Our target is a DUF4283 domain-containing protein from the Fagaceae, the beech and oak family, and the sequence here may be just one domain of it. The site combines the face of a helix, a neighbouring strand and the surrounding loops.

Here is the target: MEKEVVENLQRLHLTKEEEEDISISQCNKSELIEECSLSLFGRLLSDRHQNMRALKSTLRAAWKMGSNLRIVEVGNNILQFKFSSMYQLNWVERNSPWNFENNLLLLTRWRQGLSSTNMNFTHSPFWIQVWGLPFEHMNEEVGKELGRKLGNVIDVDKRSMQADQAKFLRIRVELPIDKPLRRGGYISAVNGERSWVSFRYERLPVFALCVESSDTMKGTVI

And here is the 85-residue minibinder we start from: MDPALRARMAVLQEAARRGLSADEAAAELRRYSAENPEPDETVNVLPAIQPDGRPHAFVVYTDAQGRSLVLDIIEGEEPTVRLAQ

Predicted complex (target, then binder):
């Protein structure tokens, strides 16, 4: 065989590698899909090593969900929380954010195709109190409108609109973790008058505060 | 029970008896641990809400062996201290 033909054959291995897929059978997927659908994935927002054993022990002890809660390290400092019911999963999610050693625990739900290498932790939900809102604006639709300026609106706490508790409007917003917190803003009435409202973020860890500078707005912790 | 763990339980039980807040109880336990250090111990305060809407705070101590003590403070109930493993 001529030298040129041999050299051409040796280069073909790159094309062969690109063309072959591994087929995955669908049998037994329903049990694993159910387990994944009852999972949250979590990672601490920290640039230093964290004691994962202490984190797992702390959450397991606090959540008191028994041996049916499984907490598995899945790589890249990610924990998988395998709940026994959607009720448990929802309770953990509704009571977020969670903190460990003053580090925010970022949580995300399973979606098909997730792995420890393609998972992103870019947002966290917070309850935000809106203070100084004119009384005629103490309603759910204004809360959603204000929340949309901050992030993705999840909910408005209807109890914050009751007459004997009308000090602030409480909104739940999914916020990006890489942007400074907005401390407040002006709202404009139809007549052009302006009212300042303040945002107070519930359950922020101390380390989540942005340092005040000429380029940044700052949040106030709890 | 291990003497170090028993001492931390006693701190939390005293905080419960005195009606301390979760933050106050955690501060007492952290002070005790600073004076009587053990390896890899942590103290965390975790606020939450009971399913029925009542405020709940957890004060959680964890040791190097993965043993945990929890002080549960639920609005309208007597505070309790429990061992969790």

No experiment stands behind what follows, since every structure and every verdict on binding is computed. The binder's first strand lies along the target's W98, F100 and E101, while its other strands cover the helix around T58, A61 and A62. A script picks the mutations and applies them to the best design so far, which we will call the incumbent. Mutations always belong to the binder.

We begin with N44→D and S68→L. N44, in the first strand, rests on the target's F100 and hydrogen-bonds to E101, including its backbone, while S68 only grazes the target's S57 and A61. This design comes out far behind in the prediction, with no reliable placement on the target. Aspartate cannot donate hydrogen bonds as asparagine does, and its charge would repel E101. That is a plausible cause, though the leucine may contribute.

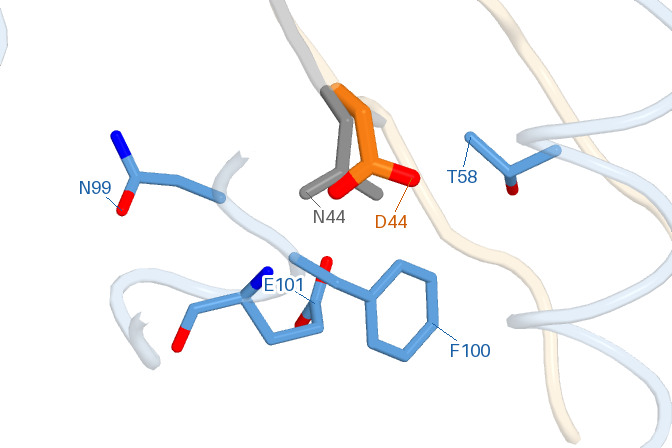
N44→D, laid onto the earlier pose near the target's T58, N99, F100 and E101, with the old side chain gray, the new one orange and target residues blue. Here and below, any dashes link polar atoms that lie close in one sampled model; the text counts only contacts that most of the models share.

Next is A84→R, in the fourth strand, where the alanine sits against the target's A61. Predicted binding is much weaker. The arginine still touches A61, but the binder's T62 trades its hydrogen bond to the target's T58 for simple packing. A long, charged side chain may fit poorly here, although the contacts do not fully explain so large a drop.

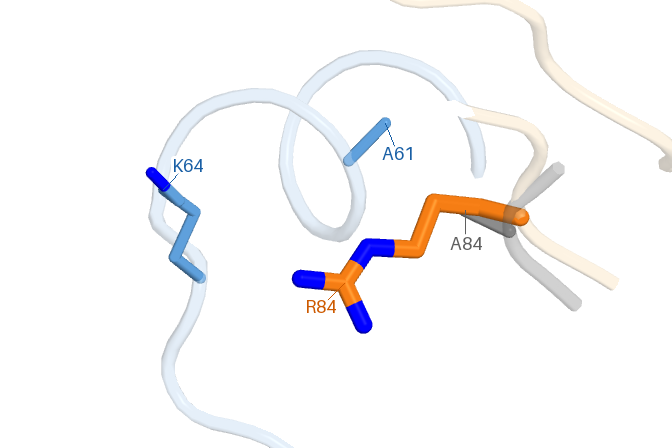
A84→R, shown with the target's A61 and K64.

F58→L alters the second strand, where the phenylalanine lies against the target's A62 and W91. The design falls well behind in the prediction. Leucine keeps A62 but no longer reaches W91, and the binder's T62 again loses its hydrogen bond. The broad aromatic ring probably fills space that leucine leaves empty.

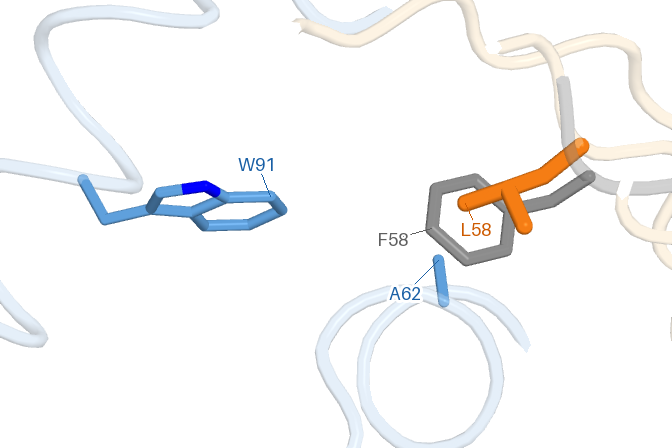
F58→L, shown with the target's A62 and W91.

Now consider R82→H. This fourth-strand arginine hydrogen-bonds to the backbone of the target's A61 and lies along K64, despite their like charges. With histidine, predicted binding is weaker. The new side chain merely brushes K64, and the backbone bond is gone. The binder's D72 gains a salt bridge to K64 and F58 also meets that lysine, but apparently neither makes up for arginine's reach.

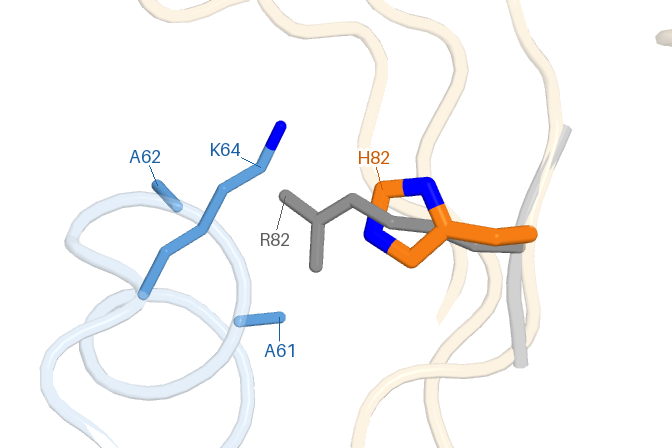
R82→H, shown with the target's A61, A62 and K64.

T62→L replaces the second-strand threonine that hydrogen-bonds to the target's T58. It comes out a long way behind in the prediction. Leucine settles against the target's A54 and S57 but has no hydroxyl to offer. The binder also loses hydrogen bonds from N44 to E101 and from the A64 backbone to R53, suggesting that the extra bulk disturbs the surrounding fit.

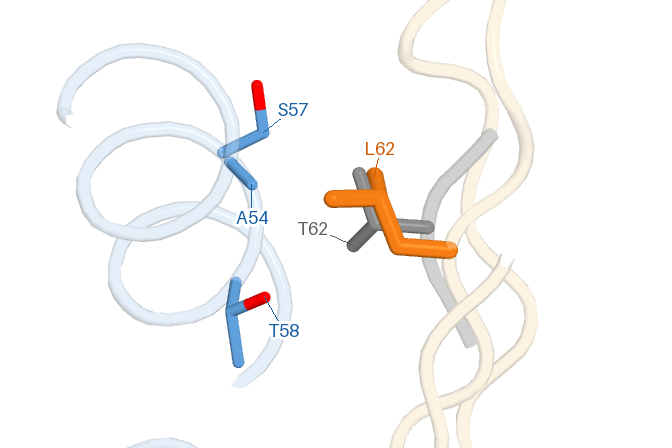
T62→L, shown with the target's A54, S57 and T58.

With N44→F, we return to the asparagine that contacts the target's F100 and E101. Predicted binding is far weaker, and no convincing pose emerges. Phenylalanine might seem a good partner for F100, but it cannot hydrogen-bond to E101. Like the aspartate design, this one suggests that position 44 needs a hydrogen-bond donor.

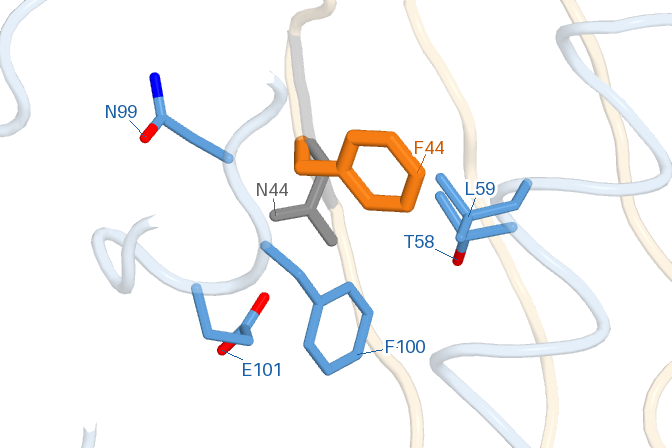
N44→F, laid onto the earlier pose, with the target's T58, L59, N99, F100 and E101.

The next design pairs L46→M with P51→A. L46, in the first strand, rests on the target's W98, and P51, in the following loop, hardly touches Y87. The pair finishes far behind the incumbent in the prediction. Methionine reaches the target's T58 and A62 as well as W98, while the alanine grazes R159. However, the hydrogen bonds from the binder's N44 to E101 and A64 to R53 disappear. The added packing may come at their expense, though we cannot separate the two mutations.

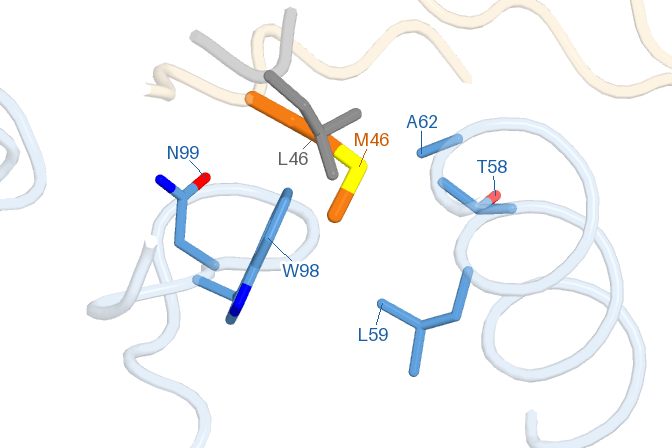
L46→M, shown with the target's T58, L59, A62, W98 and N99.

V43→S and L46→F both sit in the first strand, where the valine skims the target's E101 and the leucine meets W98. Here predicted binding is weaker. Serine stays as peripheral as valine, and phenylalanine spreads across the target's T58, A62 and W98. The binder's N44 and V60 gain packing on the helix, but N44 loses a hydrogen bond to E101, A48 leaves N95 and F58 leaves W91. The larger ring may be displacing its neighbours, although the serine could share the blame.

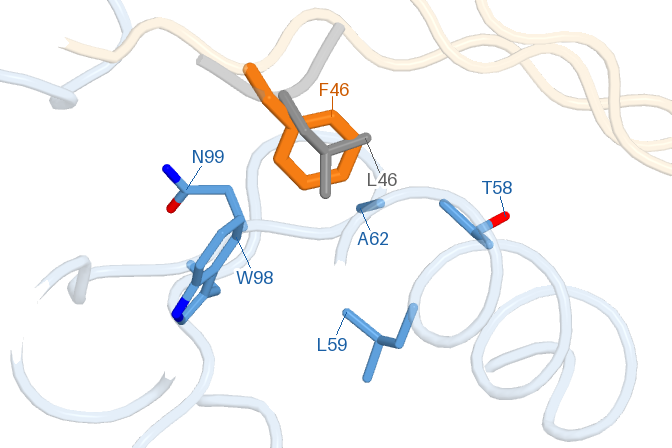
L46→F, shown with the target's T58, L59, A62, W98 and N99.

Staying in that strand, we take N44→H with P47→H. The asparagine contacts the target's F100 and E101, and the proline only brushes W98 and R203. This design comes out far ahead in the prediction and becomes the incumbent, carrying both histidines forward.

The pose shifts. H44 nestles against the target's A54 and F100 while still hydrogen-bonding to E101. H47 lies against R203, hydrogen-bonds to it, and pairs its backbone with that of N99. The binder's V45 now pairs with the backbone of E101, and its R30 forms a salt bridge to that glutamate. Some contacts go, including the one between F58 and the target's W91. Proline lacks a backbone NH, so replacing it plausibly lets the strand pair with the target's, while histidine at 44 can remain a donor. The credit belongs to the two mutations together.

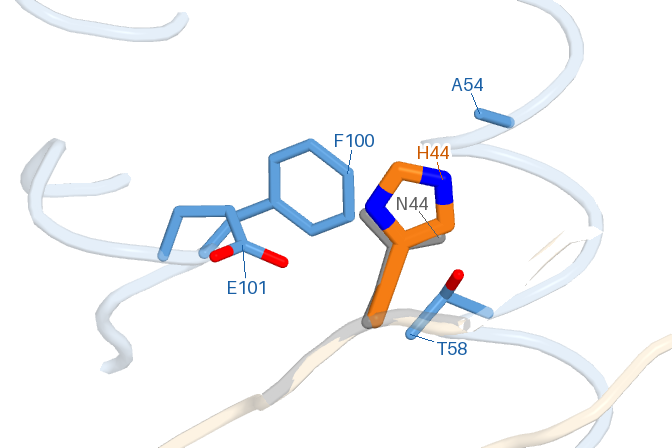
N44→H, with the old binder laid onto the new pose, beside the target's A54, T58, F100 and E101.

On this background come L46→F and R82→K. L46 now sits among the target's L59, W98 and F100, and R82 bonds to the backbones of A61 and A62 while lying along K64. Predicted binding becomes much weaker. The pose moves again, with phenylalanine on the target's T58, A62 and W98, and lysine making no lasting contact. Despite some new hydrogen bonds, the binder's V45 backbone pairing and R30 salt bridge are lost. Either mutation could be responsible: the ring may unseat the strand, and lysine lacks arginine's broad hydrogen-bonding head.

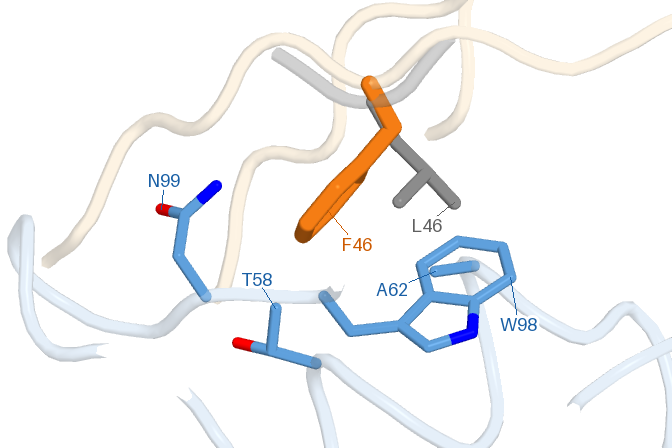
L46→F, with the old binder laid onto the new pose, beside the target's T58, A62, W98 and N99.

I49→G lies in the loop after the first strand. The isoleucine touches the target's P97, E202 and R203, and its backbone bonds to that of N95. The design comes out ahead in the prediction, so the glycine joins the incumbent. The side-chain packing is gone, but the backbone now bonds to both N95 and P97, and the backbone of the binder's Q50 reaches the target's R170. Glycine's flexibility probably lets the loop follow the target more closely.

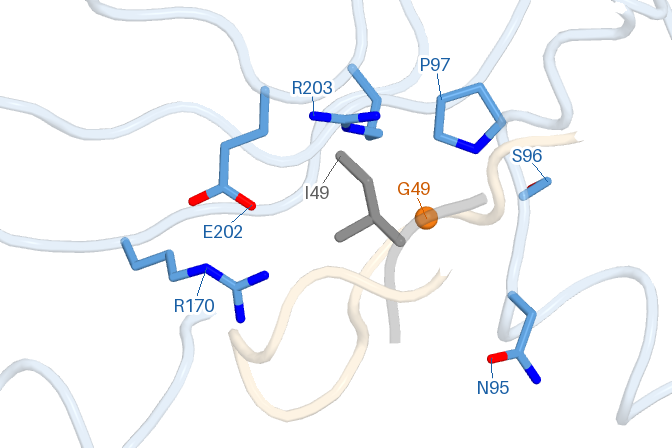
I49→G, shown with the target's N95, S96, P97, R170, E202 and R203.

Now P51→A is tried alone. In the incumbent, this proline rests on the target's N95 and its backbone hydrogen-bonds to R170. Predicted binding is about the same, and the incumbent stays. Alanine gives up the packing but keeps the backbone bond, so the ring seems dispensable in this pose.

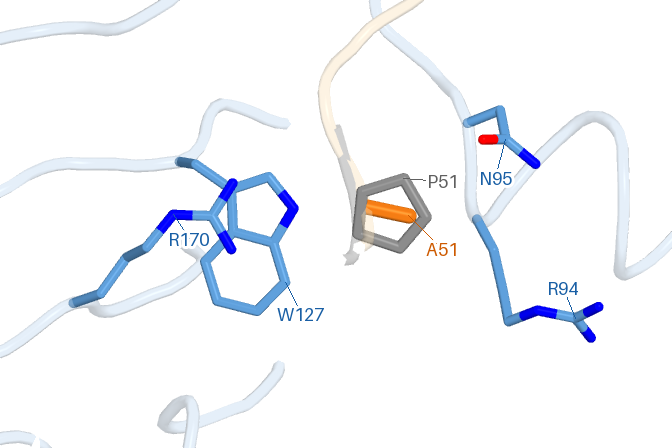
P51→A, shown with the target's R94, N95, W127 and R170.

V43→L changes the first-strand valine that skims the target's E101. The two designs come out roughly level in the prediction, and we keep the valine. Leucine is just as marginal a contact, as we might expect at the edge of an interface.

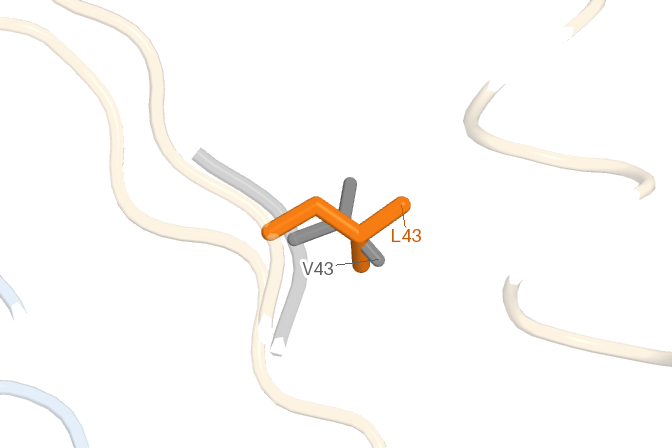
V43→L, with no target residue near enough to be drawn.

Then we have T42→I and L46→E. The first-strand threonine touches the target's A54, and the leucine is tucked against L59, W98 and F100. Predicted binding is far weaker, with no dependable pose. Placing a negative charge in that hydrophobic patch is the likelier cause, though the isoleucine is not tested alone.

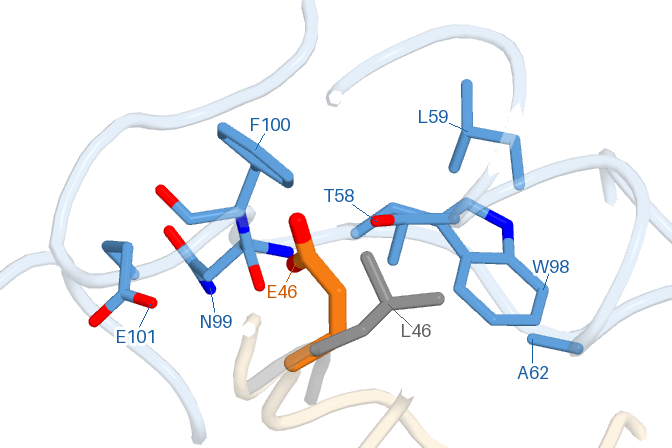
L46→E, laid onto the earlier pose, with target residues including L59, W98 and F100.

V45→H and H47→N both alter the paired strand. V45 bonds through its backbone to the target's E101, while H47 pairs with N99 and engages R203 through its side chain. The design lands far behind in the prediction. The backbone bonds survive at both positions, but asparagine bonds to N99 and leaves R203, and the binder's T42 loses A54. This suggests that the histidine's contact with R203 matters beyond strand pairing, although H45 may carry its own cost.

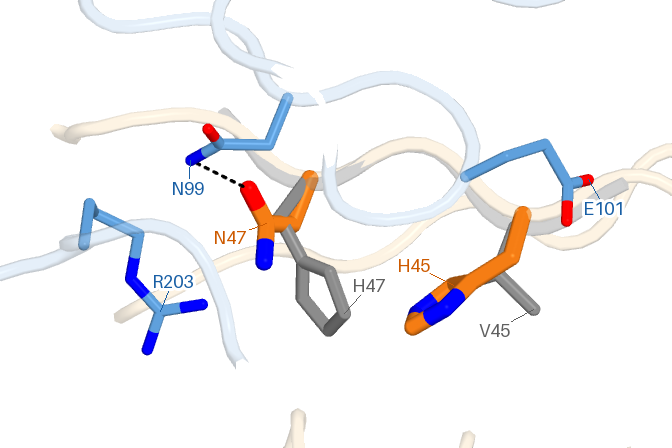
H47→N and V45→H, shown with the target's N99, E101 and R203.

The best design overall therefore carries N44→H, P47→H and I49→G. It comes out far ahead of the start in the prediction, with a confidently modelled interface.

Here is its sequence: MDPALRARMAVLQEAARRGLSADEAAAELRRYSAENPEPDETVHVLHAGQPDGRPHAFVVYTDAQGRSLVLDIIEGEEPTVRLAQ

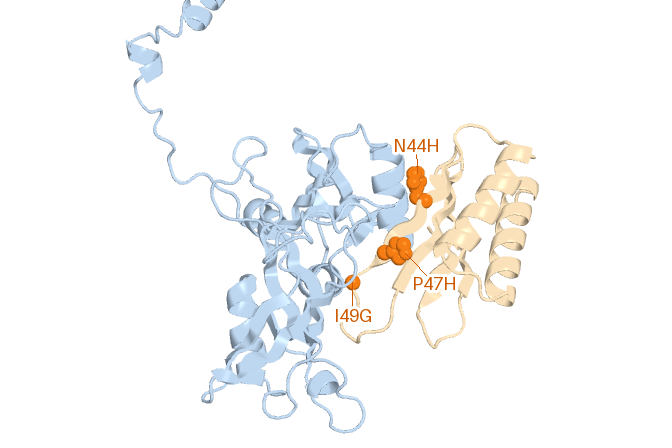
The final complex, with the target pale blue, the binder pale orange and the side chains that differ from the start as orange spheres.

So what does this target want? The predictions favor a binder strand that pairs with the target's backbone at N99 and E101, through binder positions 47 and 45. They favor a hydrogen-bond donor at 44 facing E101, which R30 also engages, histidine at 47 against R203, and glycine at 49 to follow N95 and P97. Leucine at 46 suits the patch of L59, W98 and F100, since every replacement falls behind, though always alongside another mutation. Over the target's helix, the predictions prefer an aromatic ring at binder position 58, small side chains at 62 and 84, and arginine at 82 to reach the backbone. Positions 43 and 51 tolerate modest changes. The things to avoid appear to be proline at 47, acidic residues at 44 or 46, phenylalanine at 44, and extra bulk that gains packing at the cost of hydrogen bonds.